The target is a glutamate ligase domain-containing protein from Dialister: MIDDSYNANPLSMEMAFHAMRQVNGKHYFLVLGDMGELGEKEEQFHYELGKIAANIGFDGMITVGKLSRHTAMGARDAGKTNIMECTTCEDAWQRLQKMIQSGDVVLVKGSRYMHMETILELWRKSLN

The starting binder is a nanobody, numbered sequentially along its chain: EVQLVESGGGLVQAGGSLRLSCVASGISFLGDWLAWYRQPPGNERDWVATILEDQTGYADSVKGRFTVSRDNAKNTLYLQMNSLEPEDTATYYCWDVYHDIWGQGTLVTVSS

Modelled complex:
Amino acid sequence: MIDDSYNANPLSMEMAFHAMRQVNGKHYFLVLGDMGELGEKEEQFHYELGKIAANIGFDGMITVGKLSRHTAMGARDAGKTNIMECTTCEDAWQRLQKMIQSGDVVLVKGSRYMHMETILELWRKSLN
Amino acid sequence: EVQLVESGGGLVQAGGSLRLSCVASGISFLGDWLAWYRQPPGNERDWVATILEDQTGYADSVKGRFTVSRDNAKNTLYLQMNSLEPEDTATYYCWDVYHDIWGQGTLVTVSS
């Protein structure tokens, strides 16, 4: 489990992807929320992030938020599949729990305004 | 035709330095997410460094030794490699993420 307590920006997202792949696991899943405060190129940066994620490799991606739809588009354009776009963290959790199994690696990351910690809270509750 | 061409590789002794260049033609690097990757012999391609506008990021194995930069007027991406070690031996590739274009690579060999 890789937690997102940082503000998300393009470089921190890319570095998190590289760190995720260093963790030994069966399958790799990304749950990505919007990056904030990126200015005029925000859509391009989200799109490029999707291409970077595809290059690094993953077995599934869930996006949360409007800007992250461009991240999903970038990953699809790079040939990745198993990509779902959500508007809420609750919907993202519902889809994620149906996809993951023991031994999988999940990265949850987005700007603080996305409240991505909600997904971790829901995951912890499901363990009971 | 859109091309990225890396240069500056070669044989260098451990502890030495090299500067790699990646020149774009047919596109502009301005504003693009640019990266250096390397492929050691018999291994997968590994991330080395990234530059986006004024921000840079580095793999732990090269941090403090390598510096990525760019010259927008020359449409060129650079990788300054100092304190080279034999484990830095690889083919180095540049990548323009937005255009999704890779160069053909330049070989760096570091002898002990």
């Amino acid at each position: 489990m890789i937690d997102d307590s940082y503000n998300a920006n393009p470089l921190s997202m890319e570095m998190a992807f590289h760190a995720m792949r260093q963790v030994n696991g069966k399958h790799y899943f990304l749950v990505l929320g919007d990056m904030g405060e990126l200015g005029e190129k925000e859509e391009q940066f989200h799109y490029e992030l999707g291409k970077i994620a595809a290059n690094i490799g993953f077995d599934g991606m869930i996006t949360v938020g409007k800007l992250s739809r461009h991240t999903a588009m970038g990953a699809r354009d790079a040939g990745k599949t198993n990509i779902m776009e959500c508007t809420t963290c609750e919907d993202a959790w519902q889809r994620l729990q149906k996809m993951i199994q023991s031994g999988d690696v999940v990265l949850v990351k987005g700007s603080r305004y996305m409240h991505m910690e909600t997904i971790l809270e829901l995951w912890r509750k499901s363990l009971n | 035709e859109v091309q990225l061409v890396e240069s500056g590789g070669g044989l260098v002794q451990a502890g030495g330095s090299l500067r790699l260049s990646c020149v774009a033609s047919g596109i502009s690097f301005l504003g693009d997410w640019l990266a250096w990757y390397r492929q050691p012999p018999g291994n997968e391609r590994d991330w080395v460094a990234t530059i986006l506008e004024d921000q840079t990021g580095y793999a732990d194995s090269v941090k403090g030794r390598f510096t990525v930069s760019r010259d927008n007027a020359k449409n060129t991406l650079y990788l300054q490699m100092n304190s080279l070690e034999p484990e830095d031996t690889a083919t180095y590739y540049c990548w323009d993420v937005y255009h999704d274009i890779w160069g053909q690579g330049t070989l760096v060999t570091v002898s002990s």

All structures and effects on binding described here are computed predictions, not laboratory measurements.

The first design changes the binder's G to A at position 31 and L to D at position 52. G31 grazes target K41, Q44 and F45, while L52 rests against target P10, L11 and F45. Basically, the pair pushes predicted binding far downward. No reliable pose emerges, possibly because a charge suits that nonpolar patch poorly.

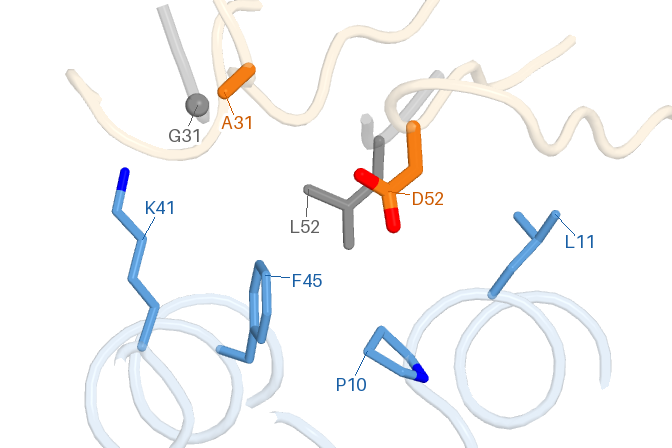
L to D at position 52 and G to A at position 31 (old side chains gray, new orange), near target P10, L11, K41 and F45 (blue). Only one of the repeated predictions is pictured each time, with dashes for its possible hydrogen bonds; the description keeps to bonds found in a majority of the models.

Y to I at position 98 replaces a residue that lies against target Q44 and E48, with a backbone hydrogen bond to E48. In this binder, the substitution sharply reduces predicted binding. The pose is uncertain; a branched side chain may fit here less well than a flat ring.

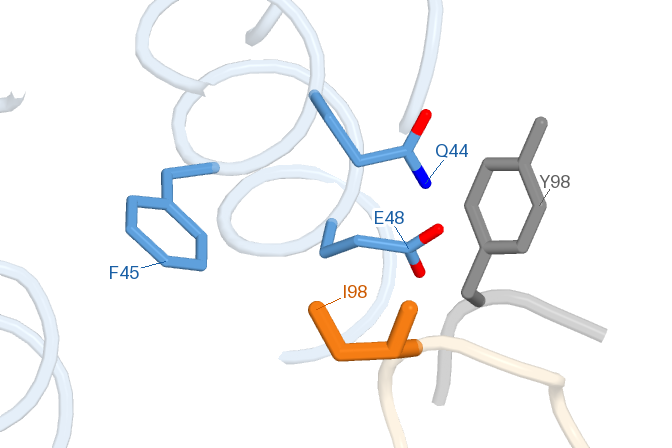
Y to I at position 98, near target Q44, F45 and E48.

Next come L to D at position 30, G to K at 31, T to Y at 50 and W to M at 95. The first two sites only brush the target, but T50 contacts target L11 and hydrogen-bonds to E14, and W95 covers target I52 and N55. Carrying these substitutions, the modelled complex appears far less stable than the starting one. No pose is convincing, and crowding at 50 is one possible cause.

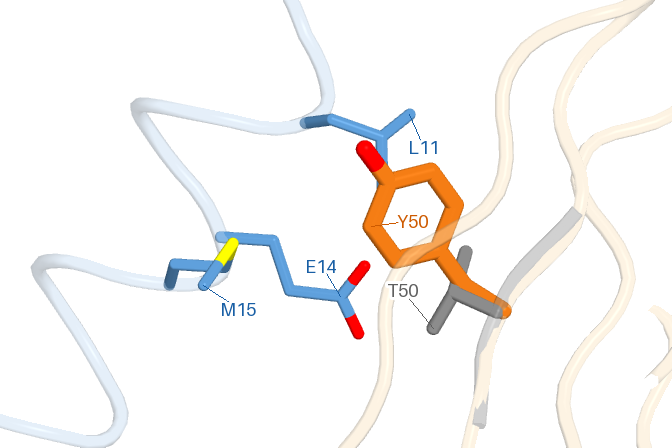
T to Y at position 50, laid onto the earlier pose, near target L11, E14 and M15.

D to N at position 100 alters a residue that forms a salt bridge with target K51. Basically, it pushes predicted binding upward, and this becomes the working design. N100 only skims K51, and binder L52 and Q55 loosen from target L11, so the contacts do not explain the gain.

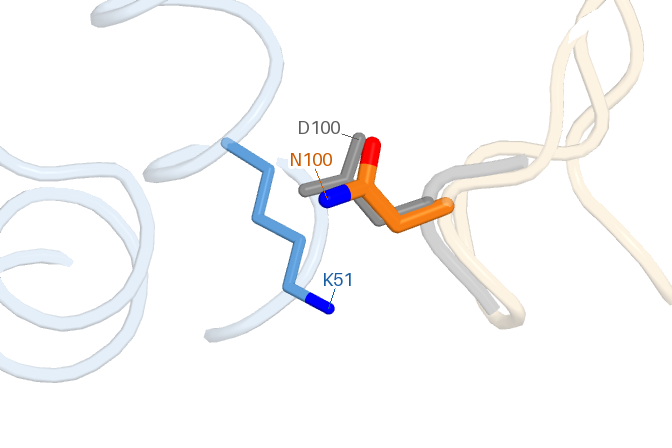
D to N at position 100, beside target K51.

T to I at position 56 accompanies V to G at position 97. T56 grazes target L11, and V97 sits against target E48 and I52. In this binder, the pair greatly reduces expected binding. I56 remains peripheral, while G97 makes a backbone hydrogen bond to target K51. Losing the valine's packing probably outweighs new salt bridges from binder D32 and E53 to target K41.

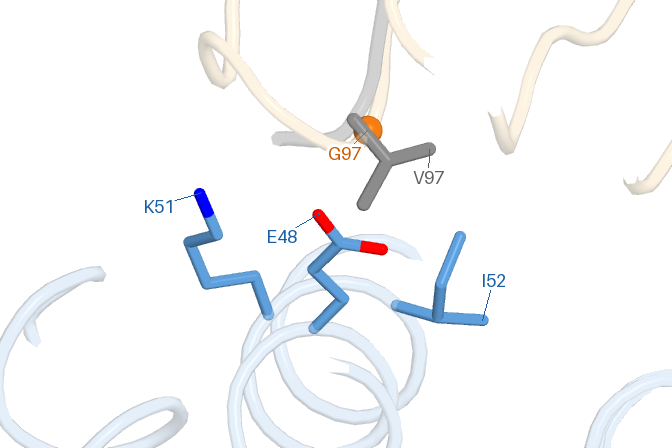
V to G at position 97, near target E48, K51 and I52.

Another design combines G to Q at position 31, E to R at 53, G to S at 57 and Y to F at 98. Only Y98 makes substantial contact, with target Q44 and E48. So changed, the modelled complex appears much less stable than the working design. Without a dependable pose, the cause remains open.

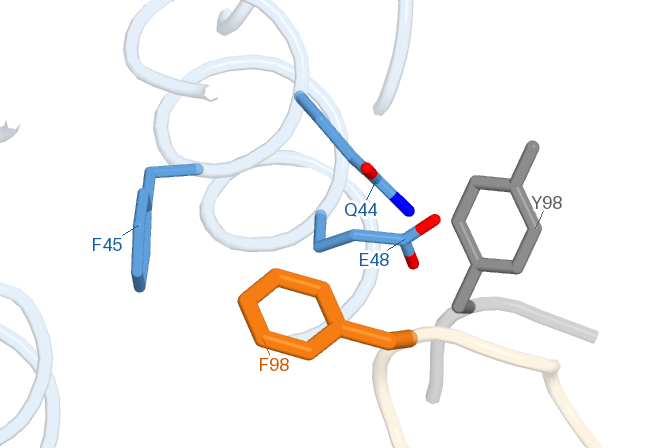
Y to F at position 98, near target Q44, F45 and E48.

Y to F at position 98 returns with T to D at position 50, where threonine hydrogen-bonds to target E14. Basically, the pair drives predicted binding steeply downward. The binder has no clear placement; repulsion between its D50 and target E14 is plausible.

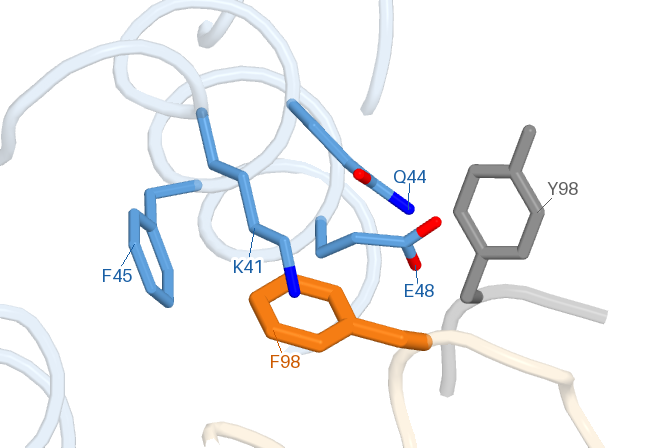
Y to F at position 98, near target K41, Q44, F45 and E48.

L to F at position 30 and G to K at position 57 enlarge residues that brush target K41 and L11, respectively. Here they strongly reduce predicted binding. No pose is trustworthy, perhaps because the added bulk does not fit.

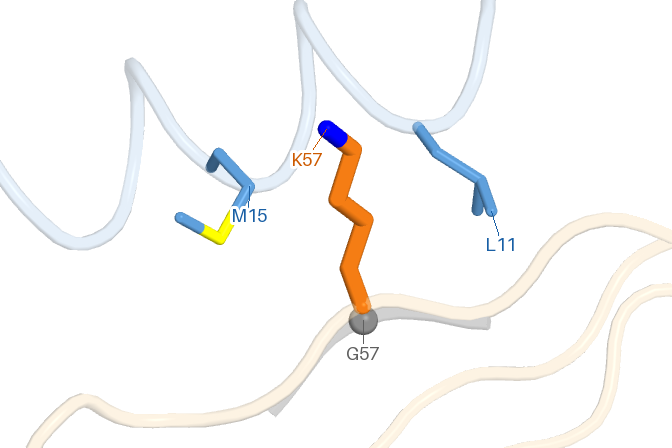
G to K at position 57, near target L11 and M15.

W to G at position 33 comes with Q to E at position 55. W33 spans target P10, E14, E48, L49 and I52 and hydrogen-bonds to E14; Q55 skims target N9 and L11. Carrying both, the modelled complex appears more stable and becomes the working design. E55 stays marginal, but new backbone hydrogen bonds join binder G33 to target E48 and binder G31 to target K41 and Q44. Binder W47 also bonds to target E14. A closer approach of the loop may compensate for the missing ring.

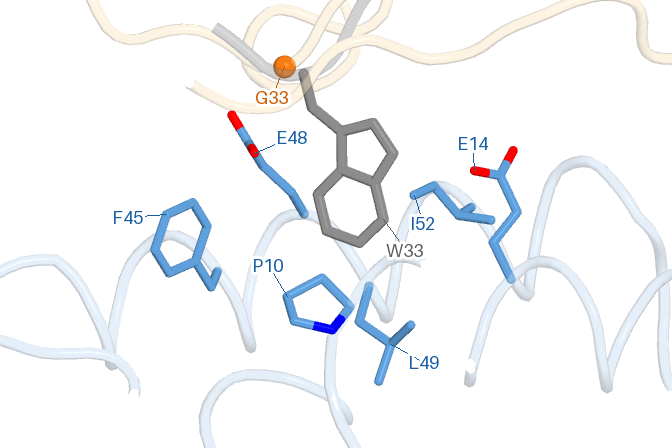
W to G at position 33, near target P10, E14, E48, L49 and I52.

L to A at position 30, a site without lasting contact, is paired with G to W at position 33, whose backbone bonds to target E48. Basically, this pushes predicted binding downward. W33 regains most of its contacts, but the new hydrogen bonds from binder G31 and W47 disappear, which may account for the decline.

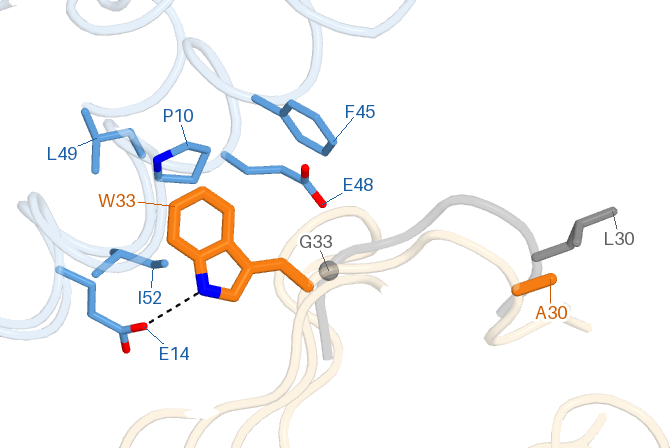
G to W at position 33 and L to A at position 30, with target P10, E14, E48 and I52.

G to W at position 33 now joins S to D at 28, Y to R at 98 and H to Y at 99. G33 bonds to target E48, S28 has no stable contact, and H99 grazes target K51. Y98 lies along target Q44, Y47 and E48, its backbone bonded to K51. In this binder, the combination boosts predicted binding, and all four substitutions are carried forward.

W33 again covers target P10, E48, L49 and I52 and bonds to E14. R98 keeps the backbone bond, binder V97 gains packing and a backbone bond with target K51, and binder L52 returns to target F45. Binder D32 also no longer lies near the like-charged target E48. Better packing with less repulsion is a reasonable explanation, though no single substitution can be credited.

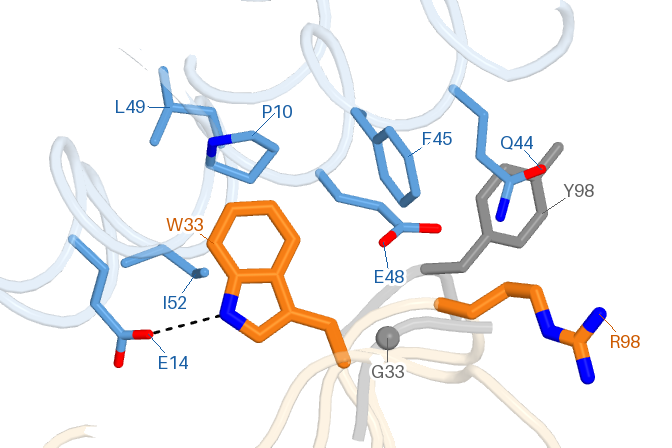
G to W at position 33 and Y to R at position 98, near target P10, E14, Q44, E48 and I52.

The next design makes W to L at position 33, L to Y at 52, G to Y at 57 and N to D at 100. W33 and L52 both press against target P10, while G57 brushes target L11 and M15, and N100 target K51. With these changes, the modelled complex appears far less stable than the working design. Its pose is unresolved; disturbed packing around P10 may contribute.

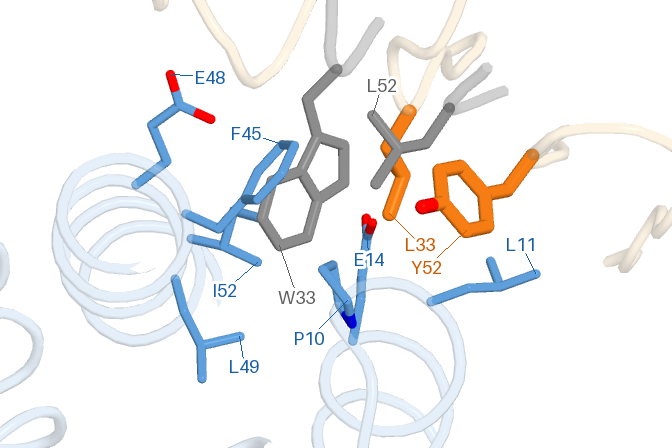
W to L at position 33 and L to Y at position 52, near target P10, F45, L49 and I52.

D to S at position 28, L to A at 30, E to Q at 55 and R to D at 98 follow. Only R98 is firmly engaged, through its backbone, with target K51. Basically, the set pushes predicted binding far downward. D98 keeps that bond and adds one to target Q44, but lies against target E48, where repulsion is likely.

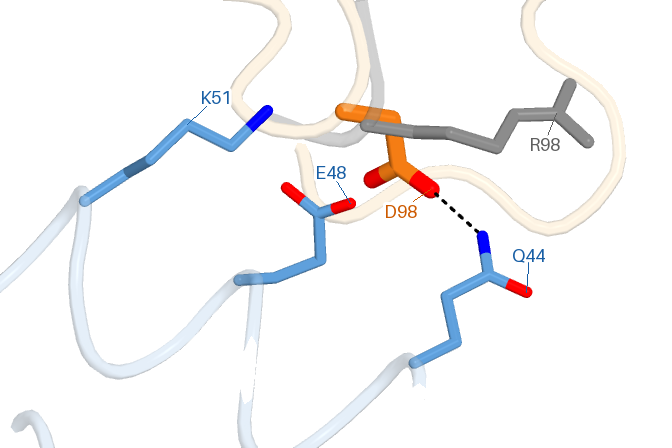
R to D at position 98, near target Q44, E48 and K51.

W to Y at position 33 and G to W at position 57 replace the ring bonded to target E14 and the glycine beside target L11 and M15. In this binder, they greatly reduce expected binding. No credible pose results, and either size change could be responsible.

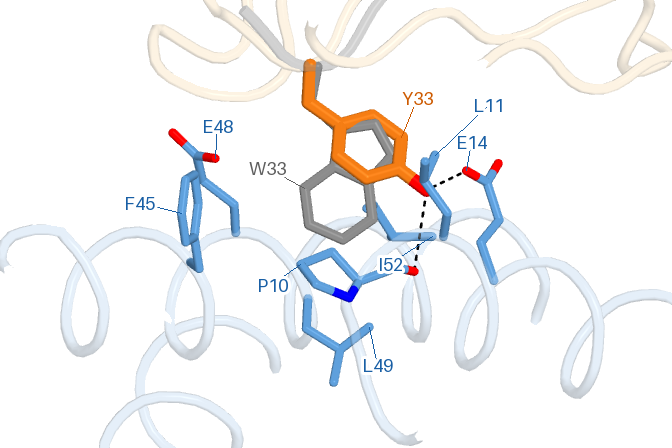
W to Y at position 33, near target P10, E14, E48, L49 and I52.

G to S at position 57 alone alters the light contact with target L11 and M15. Carrying it, the modelled complex appears much less stable than the working design. S57 settles against M15 and packing increases elsewhere, so the contacts do not explain the loss. The backbone may need a shape that glycine adopts most easily.

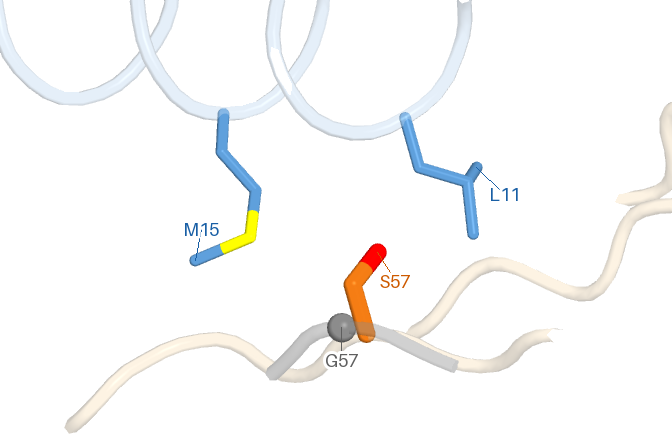
G to S at position 57, near target L11 and M15.

T to V at position 56 exchanges a hydroxyl for a methyl in a residue skimming target L11. Basically, predicted binding stays about where it was, and T56 is retained. Valine touches L11 just as lightly, suggesting that the hydroxyl matters little.

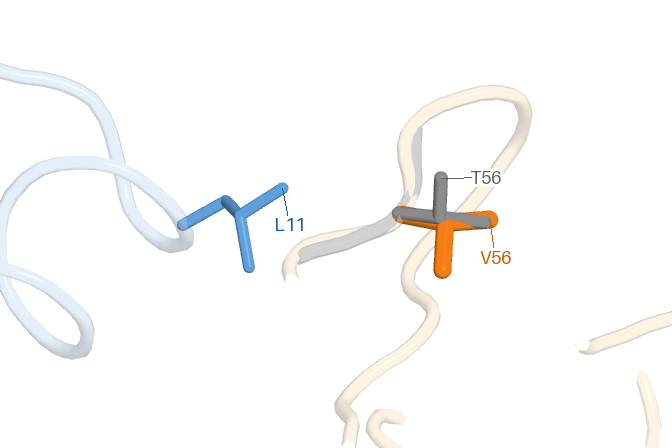
T to V at position 56, beside target L11.

T to R at position 50 accompanies Y to F at position 99. T50 engages target L11 and E14, while Y99 grazes target K51. Here the pair sharply reduces predicted binding. The pose is uncertain; arginine may be too long for the site, although its charge complements E14.

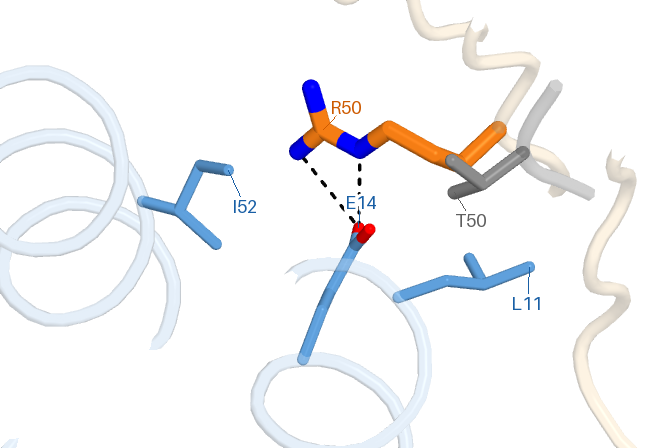
T to R at position 50, near target L11, E14 and I52.

G to Y at position 57 puts a ring where glycine brushes target L11 and M15. Carrying it, the modelled complex appears far less stable than the working design. Y57 rests on both residues, but binder V97 loses its packing against target K51. As with serine, a side chain here may distort the backbone or shift the binder.

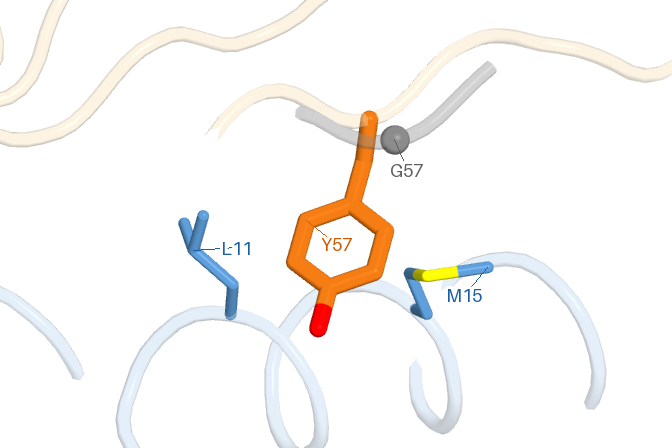
G to Y at position 57, near target L11 and M15.

L to V at position 52 comes with R to I at position 98. L52 covers target P10 and F45, and the R98 backbone bonds to target K51. Basically, the pair sends predicted binding far downward. I98 keeps that bond and lies against target Q44 and E48, but V52 hardly reaches its patch, and binder V97 loosens from target E48 and K51. These losses probably outweigh new salt bridges to target K41.

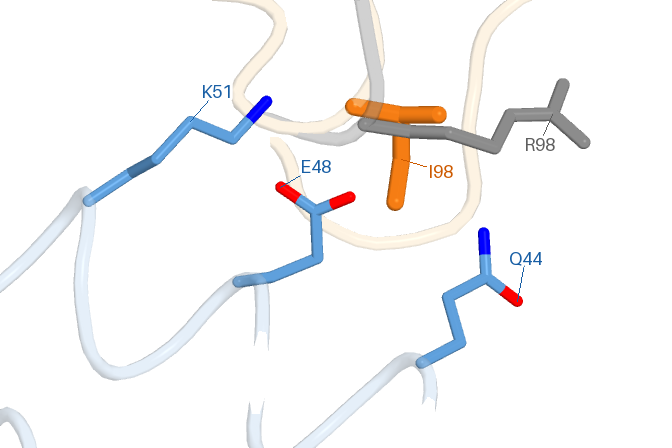
R to I at position 98, near target Q44, E48 and K51.

The best design overall carries S to D at position 28, Q to E at 55, Y to R at 98, H to Y at 99 and D to N at 100. Its interface is confidently modelled, and it is predicted to bind far better than the start: EVQLVESGGGLVQAGGSLRLSCVASGIDFLGDWLAWYRQPPGNERDWVATILEDETGYADSVKGRFTVSRDNAKNTLYLQMNSLEPEDTATYYCWDVRYNIWGQGTLVTVSS

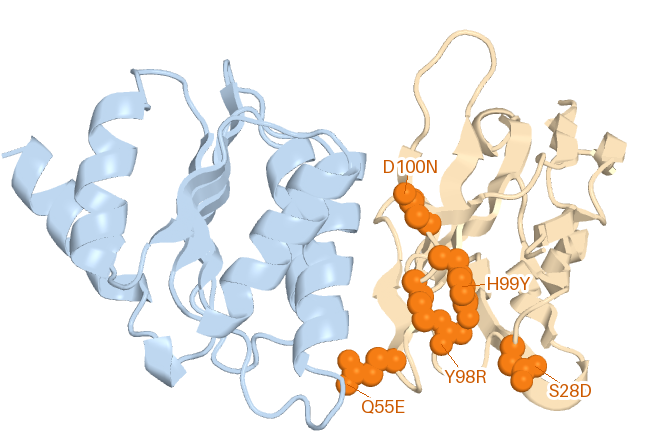
The final complex, with the target pale blue, the binder pale orange and side chains differing from the start as orange spheres.

For this target, the predictions favor nonpolar packing supported by hydrogen bonds. Binder W33 covers target P10, E48, L49 and I52 and bonds to E14, although glycine serves well there in one background. Position 50 suits a small hydrogen-bonding threonine beside target L11 and E14, and position 52 a leucine long enough to reach target P10 and F45. Binder V97 supplies compact packing against target E48, K51 and I52, and the backbones of 97 and 98 hold K51. The binder's aromatic Y37, W47 and W95 meet target N55, H18 and I52, respectively, though none is tested alone.

The predictions also favor glycine at 57 and asparagine over aspartate at 100, while 56 accepts threonine or valine. Arginine at 98 belongs to the best combination, whereas designs with isoleucine or aspartate there fare poorly. Combined substitutions further suggest avoiding charge or bulk at 50 and shortened side chains at 52 or 97. Extra contacts alone do not ensure better predicted binding.